Target, a thioredoxin from Eubacteriales: MIVQQLFESGMSFEVFAPNDHDVNMEKLLKIYEQIQLDEEFINKIKFIHKNIYILVFAELWCPDCIINLPAIKKISEVNPNITFRILPRDGYEQYMEPYKIGGKPKIPTCVIFNDKFEEIGAFIEYPKILRDIVNKGNQVEVIVAKRKYHKGEYVVDTIKEIFDLIMKAI

Starting binder, a two-helix minibinder of 77 residues: SSLDKFTLAELRRALRYYLRIRKRARRYAEEYARDASGDDDADAEDYAESARNMRRYFRSLRRRIYRLRRELRRRRA

The predicted pose of the binder on its target:
Amino acid sequence: MIVQQLFESGMSFEVFAPNDHDVNMEKLLKIYEQIQLDEEFINKIKFIHKNIYILVFAELWCPDCIINLPAIKKISEVNPNITFRILPRDGYEQYMEPYKIGGKPKIPTCVIFNDKFEEIGAFIEYPKILRDIVNKGNQVEVIVAKRKYHKGEYVVDTIKEIFDLIMKAI
Amino acid sequence: SSLDKFTLAELRRALRYYLRIRKRARRYAEEYARDASGDDDADAEDYAESARNMRRYFRSLRRRIYRLRRELRRRRA
Repeated sequence: MIVQQLFESGMSFEVFAPNDHDVNMEKLLKIYEQIQLDEEFINKIKFIHKNIYILVFAELWCPDCIINLPAIKKISEVNPNITFRILPRDGYEQYMEPYKIGGKPKIPTCVIFNDKFEEIGAFIEYPKILRDIVNKGNQVEVIVAKRKYHKGEYVVDTIKEIFDLIMKAI
Repeated sequence: SSLDKFTLAELRRALRYYLRIRKRARRYAEEYARDASGDDDADAEDYAESARNMRRYFRSLRRRIYRLRRELRRRRA
């Protein structure tokens, strides 16, 4: 019950991130427009018939949010049964306690709920493909991977992680 | 994107958020700048980018607040 009320208090993407020539918004939209999903994957997303709710904690100055919010926007546009709302981190850290990494409320934090508002998963900060390289790679590998990430080359991986979280629970 | 498609509740929520962030913008920029000069080379550039993004965002924040206040005044007519 309290989770649904929190979700409903969130902002729509268009309210949170208006297209008004902001440099951060321009980068976000450029990354969004670069997303290419193959038709087979689009069809798999469209086959989700249950309502899915994603509560996103984000700030538009955060590079990880600029890069990964396009993923959330894209999957919800492919399937209208998947909806999301955005809360800032500032003033909402108490709701982020279960998702902290190293004691810190990382953003974006995308908490995924089923149609009864039961939590079915969370995506935190950036995709596993990047996290694995950051944790296990040498200095050169990390630098190259971070450059690819900041160009949006892993945004489809974020979409796939969210899709996999949904499918594991349904 | 035109503001007239949003409800009053949505516009007021956005205005409250932007005013809070504007009030705290200097503190946020200082925190990111301090973290960028911290002891971890791997994360220093990420914090520096956040600080640059926050400074740029502050200018956009002024425009957003102005537009929201103007629209809310228009709807009171």

The site on the target included a nonpolar stretch (Met11, Val15, Phe16), a loop bearing Leu60 and Trp61, the acidic Asp20, Asp22, Glu59 and Asp90, and the basic Lys27 and Lys146. All structures and binding outcomes here were computed, and none was measured. Each variant was built on the incumbent, the best design so far, and compared with it. Substitutions always refer to the binder.

## Variant 1

Changing phenylalanine 6 to tyrosine, isoleucine 21 to phenylalanine, glutamate 49 to aspartate and methionine 54 to valine gave weaker predicted binding. Positions 6, 21 and 54 kept their packing partners, but Asp49 lost glutamate's salt bridge to target Lys27 and its contact with Pro63, perhaps for lack of reach. Two hydrogen bonds to target Trp61 also disappeared.

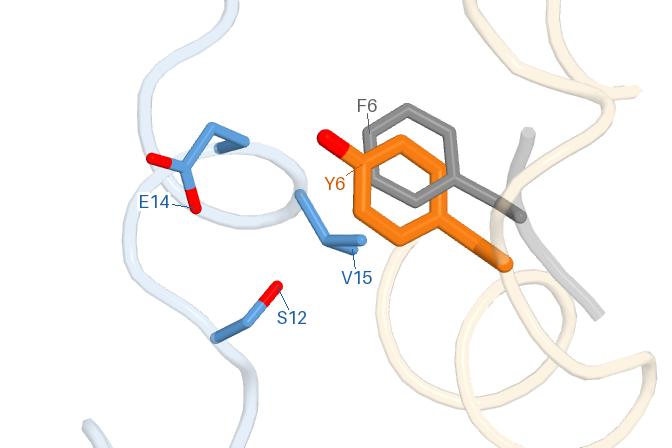
Phenylalanine 6 to tyrosine beside target Glu14 and Val15, with the old side chain gray, the new one orange and target residues blue. Each close-up shows one of several predicted models, with close polar atoms joined by dashes; the text goes by what most predictions agree on, which may be fewer bonds.

## Variant 2

With tyrosine 17 to valine, alanine 42 to aspartate, serine 60 to tyrosine and arginine 67 to lysine, the binder was expected to be much weaker. No reliable complex emerged, leaving the cause uncertain. In the incumbent, Tyr17 lay against target Met11, Phe16 and Pro88 and hydrogen-bonded to Glu59, a double role valine cannot fill.

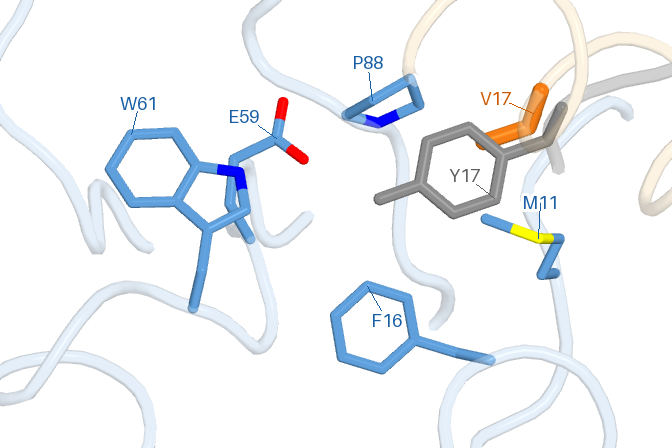
Tyrosine 17 to valine, with target Met11, Phe16, Glu59 and Pro88.

## Variant 3

Tyrosine 17 to leucine and tyrosine 28 to glutamine were together expected to reduce affinity. Both replacements preserved the packing at their positions, but the hydrogen bonds to target Glu59 and Asp90, respectively, vanished, as did those made by binder Tyr32. Packing alone apparently did not replace a ring that also presents a hydroxyl to a carboxylate.

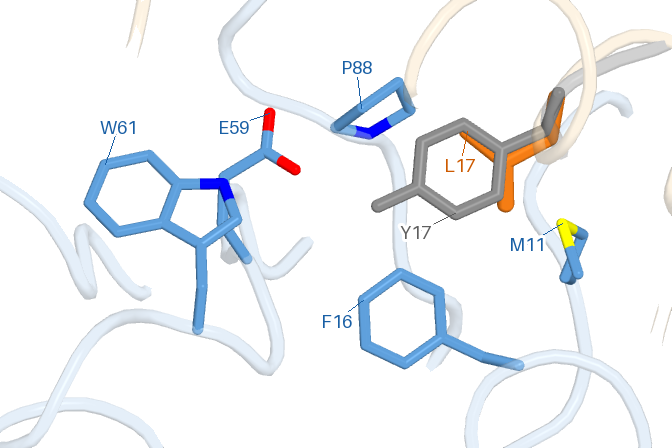
Tyrosine 17 to leucine, with target Met11, Phe16, Glu59 and Pro88.

## Variant 4

A variant combining glutamate 49 to tryptophan and arginine 56 to phenylalanine was predicted to bind more weakly. The new rings still touched target Pro63 and Val23, respectively, but neutral tryptophan could not pair with Lys27. Binder Asn53 also lost its hydrogen bonds, suggesting that the added bulk disturbed its surroundings.

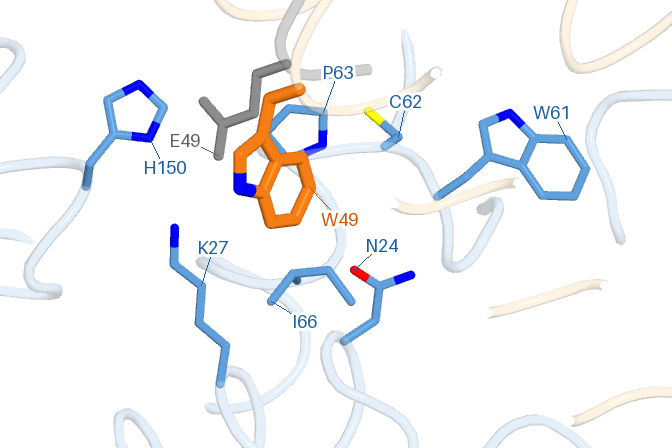
Glutamate 49 to tryptophan near target Lys27, Trp61 and Pro63.

## Variant 5

Predicted binding was weaker after changing tyrosine 28 to leucine and arginine 64 to methionine. Leu28 no longer held target Trp61 or Asp90. Met64 still met target Pro18 but, being uncharged, gave up the salt bridges to Asp20 and Asp22. Either loss could have mattered.

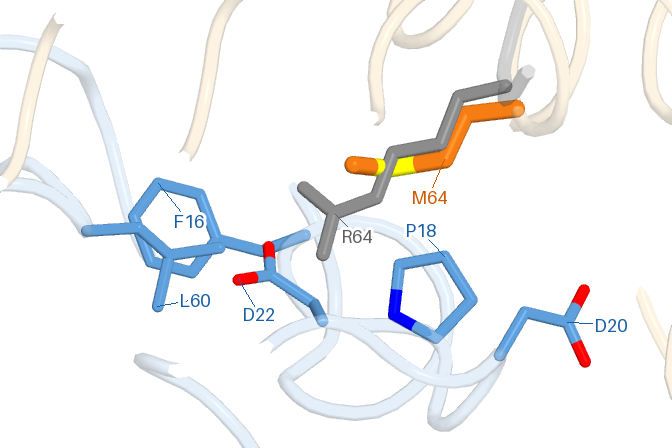
Arginine 64 to methionine near target Pro18, Asp20 and Asp22.

## Variant 6

Asparagine 53 to aspartate, on its own, was expected to enhance affinity, and this variant became the incumbent. Asn53 had hydrogen-bonded to target Asn24 and Trp61, whereas Asp53 simply rested against Val23. Elsewhere, binder Glu31 gained a salt bridge to target Arg89, binder Arg13 bonded to target Tyr92, and binder Tyr32 moved from target Trp61 to Pro63. The benefit may have come from this wider resettling, since the local contacts did not explain it.

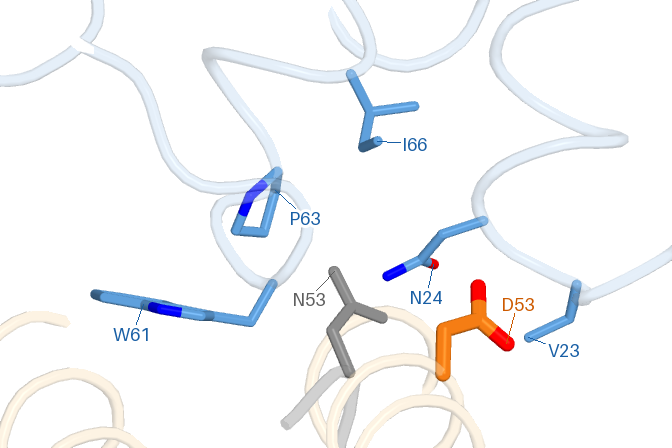
Asparagine 53 to aspartate near target Val23, Asn24 and Trp61.

## Variant 7

Far weaker binding was predicted for aspartate 40 to glutamine with phenylalanine 58 to isoleucine. The binder could not be placed with confidence. Asp40 had only grazed target Gln139, while Phe58 had packed against Trp61, making the missing ring the likelier, though unproven, cause.

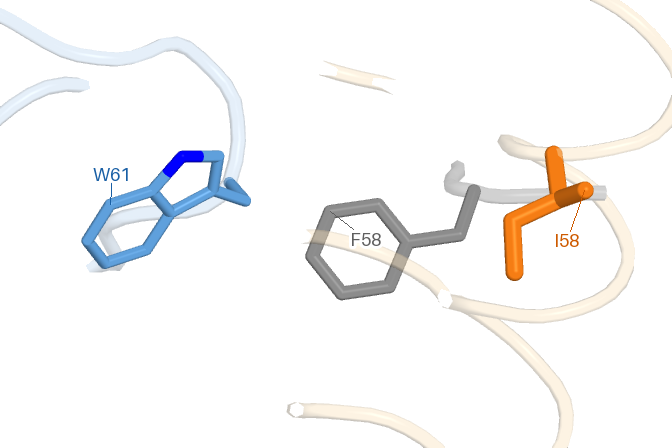
Phenylalanine 58 to isoleucine beside target Trp61.

## Variant 8

Arginine 13 to glutamine and leucine 19 to arginine gave stronger predicted binding, and both were carried forward. Gln13 stayed against target Met11 and exchanged a hydrogen bond to Tyr92 for one to the Ser9 backbone, a natural partner for an amide. Position 19 had no lasting target contact either way, and binder Arg64 regained its salt bridge to target Asp22. Neither substitution could be credited alone.

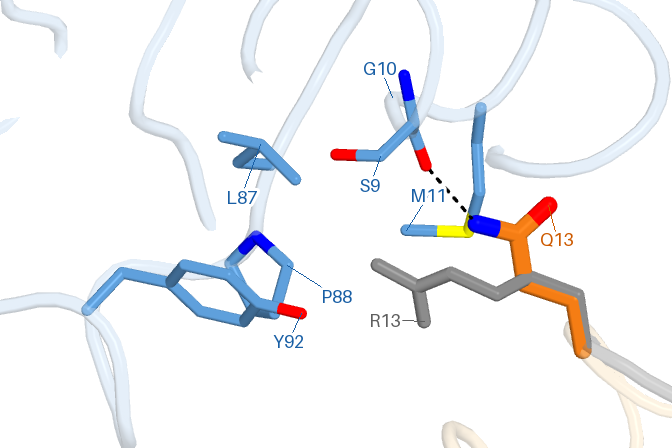
Arginine 13 to glutamine near target Ser9, Met11 and Tyr92.

## Variant 9

Tyrosine 57 to histidine with leucine 68 to methionine left predicted binding essentially unchanged, so the incumbent stayed. His57 retained the packing against target Asp22, Asn24, Leu60 and Trp61 and added a hydrogen bond to Asp22, while Met68 just brushed target Pro18. A smaller polar ring seemed acceptable, but the extra contacts brought no evident gain.

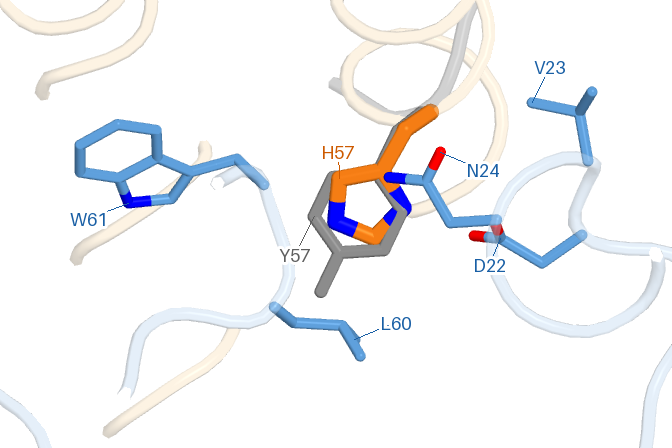
Tyrosine 57 to histidine among target Asp22, Asn24, Leu60 and Trp61.

## Variant 10

Glutamate 10 to leucine, isoleucine 21 to proline, aspartate 43 to glutamate and aspartate 46 to asparagine were together expected to reduce affinity sharply. No dependable binding arrangement was found. The incumbent's Glu10, Asp43 and Asp46 had contacted target Val15, Arg147 and His150, respectively. Proline, which lacks a backbone NH, may also have disrupted the first helix.

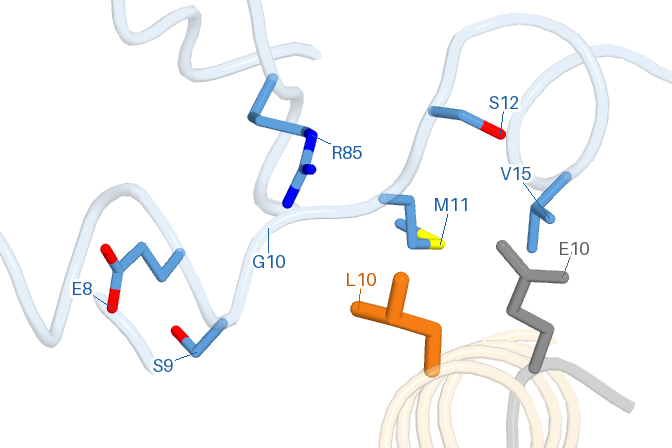
Glutamate 10 to leucine near target Met11, Ser12 and Val15.

## Variant 11

The variant with tyrosine 18 to asparagine, isoleucine 21 to valine, aspartate 41 to asparagine and arginine 56 to alanine was predicted to bind more tightly, and it replaced the incumbent. Asn41, in the binder's loop, remained against target Val142 and added a backbone hydrogen bond to Lys146. Asn18 gave up tyrosine's contacts with target Phe16 and Pro18, Ala56 scarcely reached target Val23, and Val21 stayed marginal.

Meanwhile, binder Tyr17 gained packing against target Glu59, as did binder Arg64 against target Asp20. Smaller neighbours may have let these residues settle, although no substitution was tested alone.

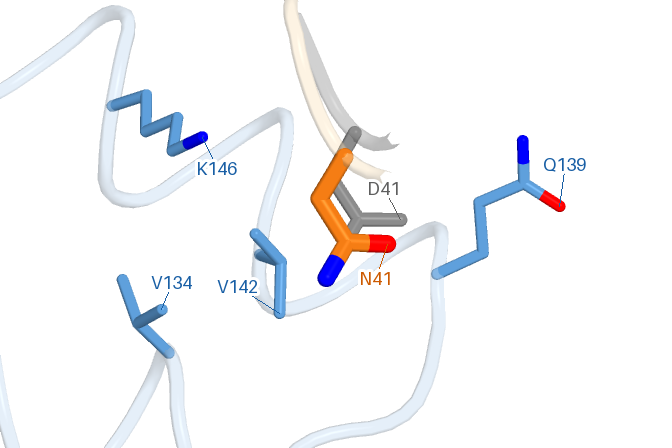
Aspartate 41 to asparagine near target Val142 and Lys146.

## Variant 12

Tyrosine 32 to phenylalanine with glycine 38 to alanine produced what was expected to be a weaker binder. Phe32 lost contact with target Pro63, and position 38 remained uninvolved. The links from binder Tyr28 to target Asp90 and from binder Glu31 to target Arg89 also broke, which a new salt bridge from binder Asp53 to target Lys27 apparently did not offset.

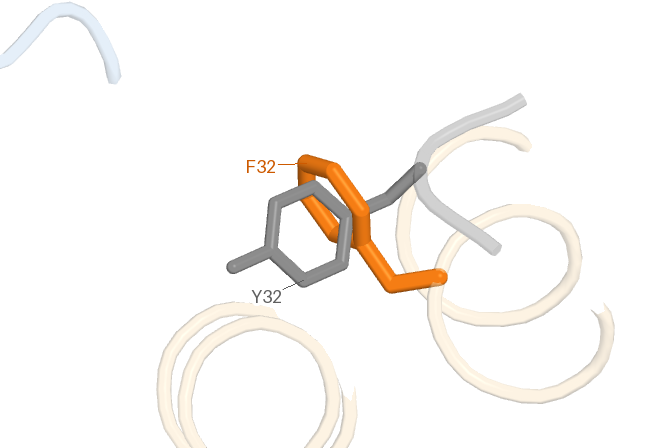
Tyrosine 32 to phenylalanine, with the old binder laid onto the new pose and no target residue close enough to draw.

## Variant 13

Predicted binding became much weaker with aspartate 53 to serine, alanine 56 to valine, tyrosine 57 to tryptophan and arginine 64 to histidine. Positions 53 and 56 left target Val23, and Trp57 held target Leu60 and Trp61 but not Asp22 or Asn24. His64, shorter than arginine and mostly neutral, made neither salt bridge to target Asp20 or Asp22. The second helix thus seemed to lose its grip on this acidic patch.

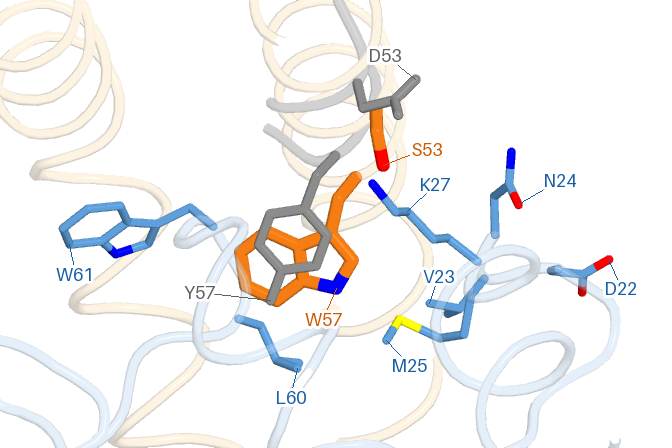
Tyrosine 57 to tryptophan and aspartate 53 to serine near target Asp22, Val23, Asn24, Leu60 and Trp61.

## Variant 14

Together, phenylalanine 6 to isoleucine, tyrosine 17 to asparagine, glutamate 31 to tyrosine and aspartate 46 to threonine were expected to reduce affinity. The small Asn17 retained only target Met11 among tyrosine's partners. Ile6 lost target Glu14, Tyr31 lost the salt bridge to target Arg89, and Thr46 lost target Arg147. These losses probably outweighed a new salt bridge between binder Arg20 and target Glu59.

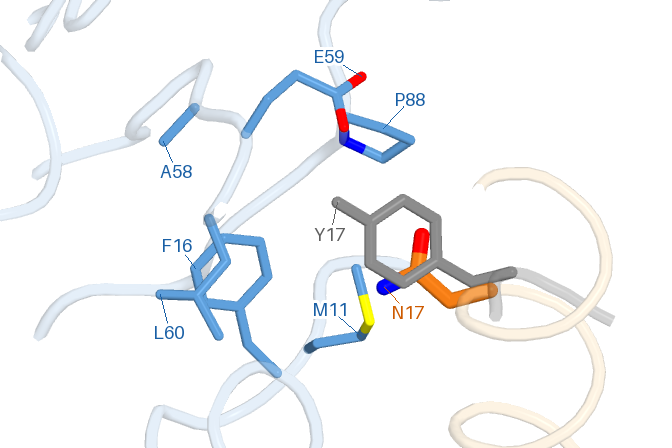
Tyrosine 17 to asparagine, with target Met11, Phe16, Glu59 and Pro88.

## Variant 15

Changing tyrosine 17 to arginine, aspartate 43 to tyrosine, glutamate 45 to serine and methionine 54 to leucine was expected to give a far weaker binder. The modelled complex was too uncertain to interpret. The substitutions removed the ring at position 17 and both carboxylates that had paired with target Arg147, and altered a side chain that had packed on target Trp61.

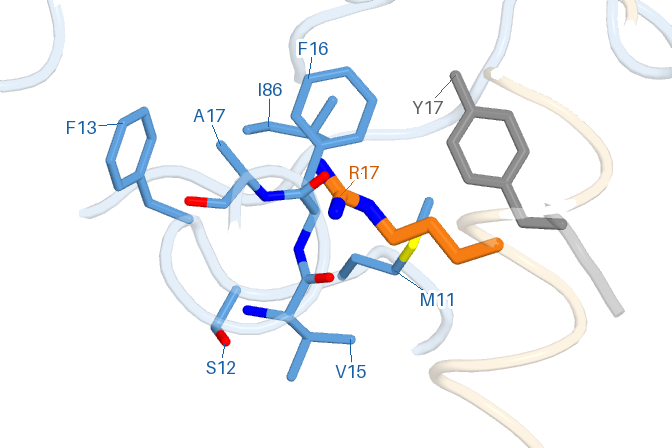
Tyrosine 17 to arginine, with the variant laid onto the earlier design's pose near target Met11, Val15 and Phe16.

## The final design

Variant 11 was the best overall: SSLDKFTLAELRQALRYNRRVRKRARRYAEEYARDASGDDNADAEDYAESARDMRAYFRSLRRRIYRLRRELRRRRA

It carried the substitutions of variants 6, 8 and 11, had a confidently modelled interface, and was predicted to bind far more tightly than the starting binder.

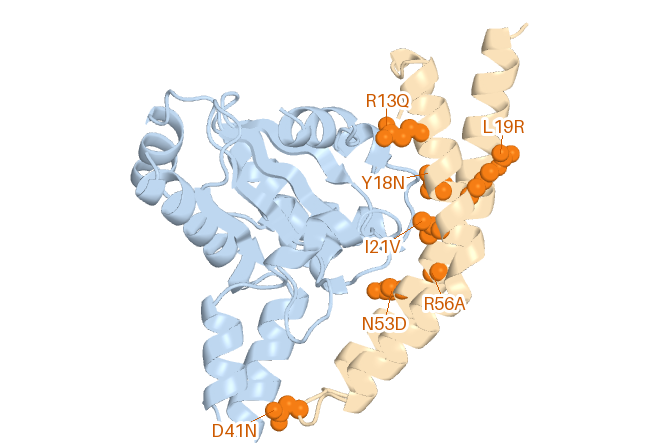
The final complex, with the target pale blue, the binder pale orange and side chains that differ from the start as orange spheres.

The predictions favored tyrosine at binder positions 17 and 28, where a ring covered nonpolar surface and a hydroxyl reached target Glu59 or Asp90. Binder Met54, Phe58 and a ring at 57, either tyrosine or histidine, joined Tyr28 around target Trp61. Charges were complementary: binder Arg20 and Arg24 faced target Asp90, and binder Arg64 faced target Asp20 and Asp22, while binder Glu31, Asp43 and Glu45 paired with target Arg89 or Arg147.

Aspartate at 53 was the only substitution favored in isolation, while Gln13, Arg19, Asn41 and smaller side chains at 18, 21 and 56 were favored in combinations. With the caution that every setback involved several substitutions, the predictions argued against replacing Tyr17, Tyr28 or Phe58, removing the charge at 64, stripping the acids that faced the target's basic residues, or putting proline in the first helix.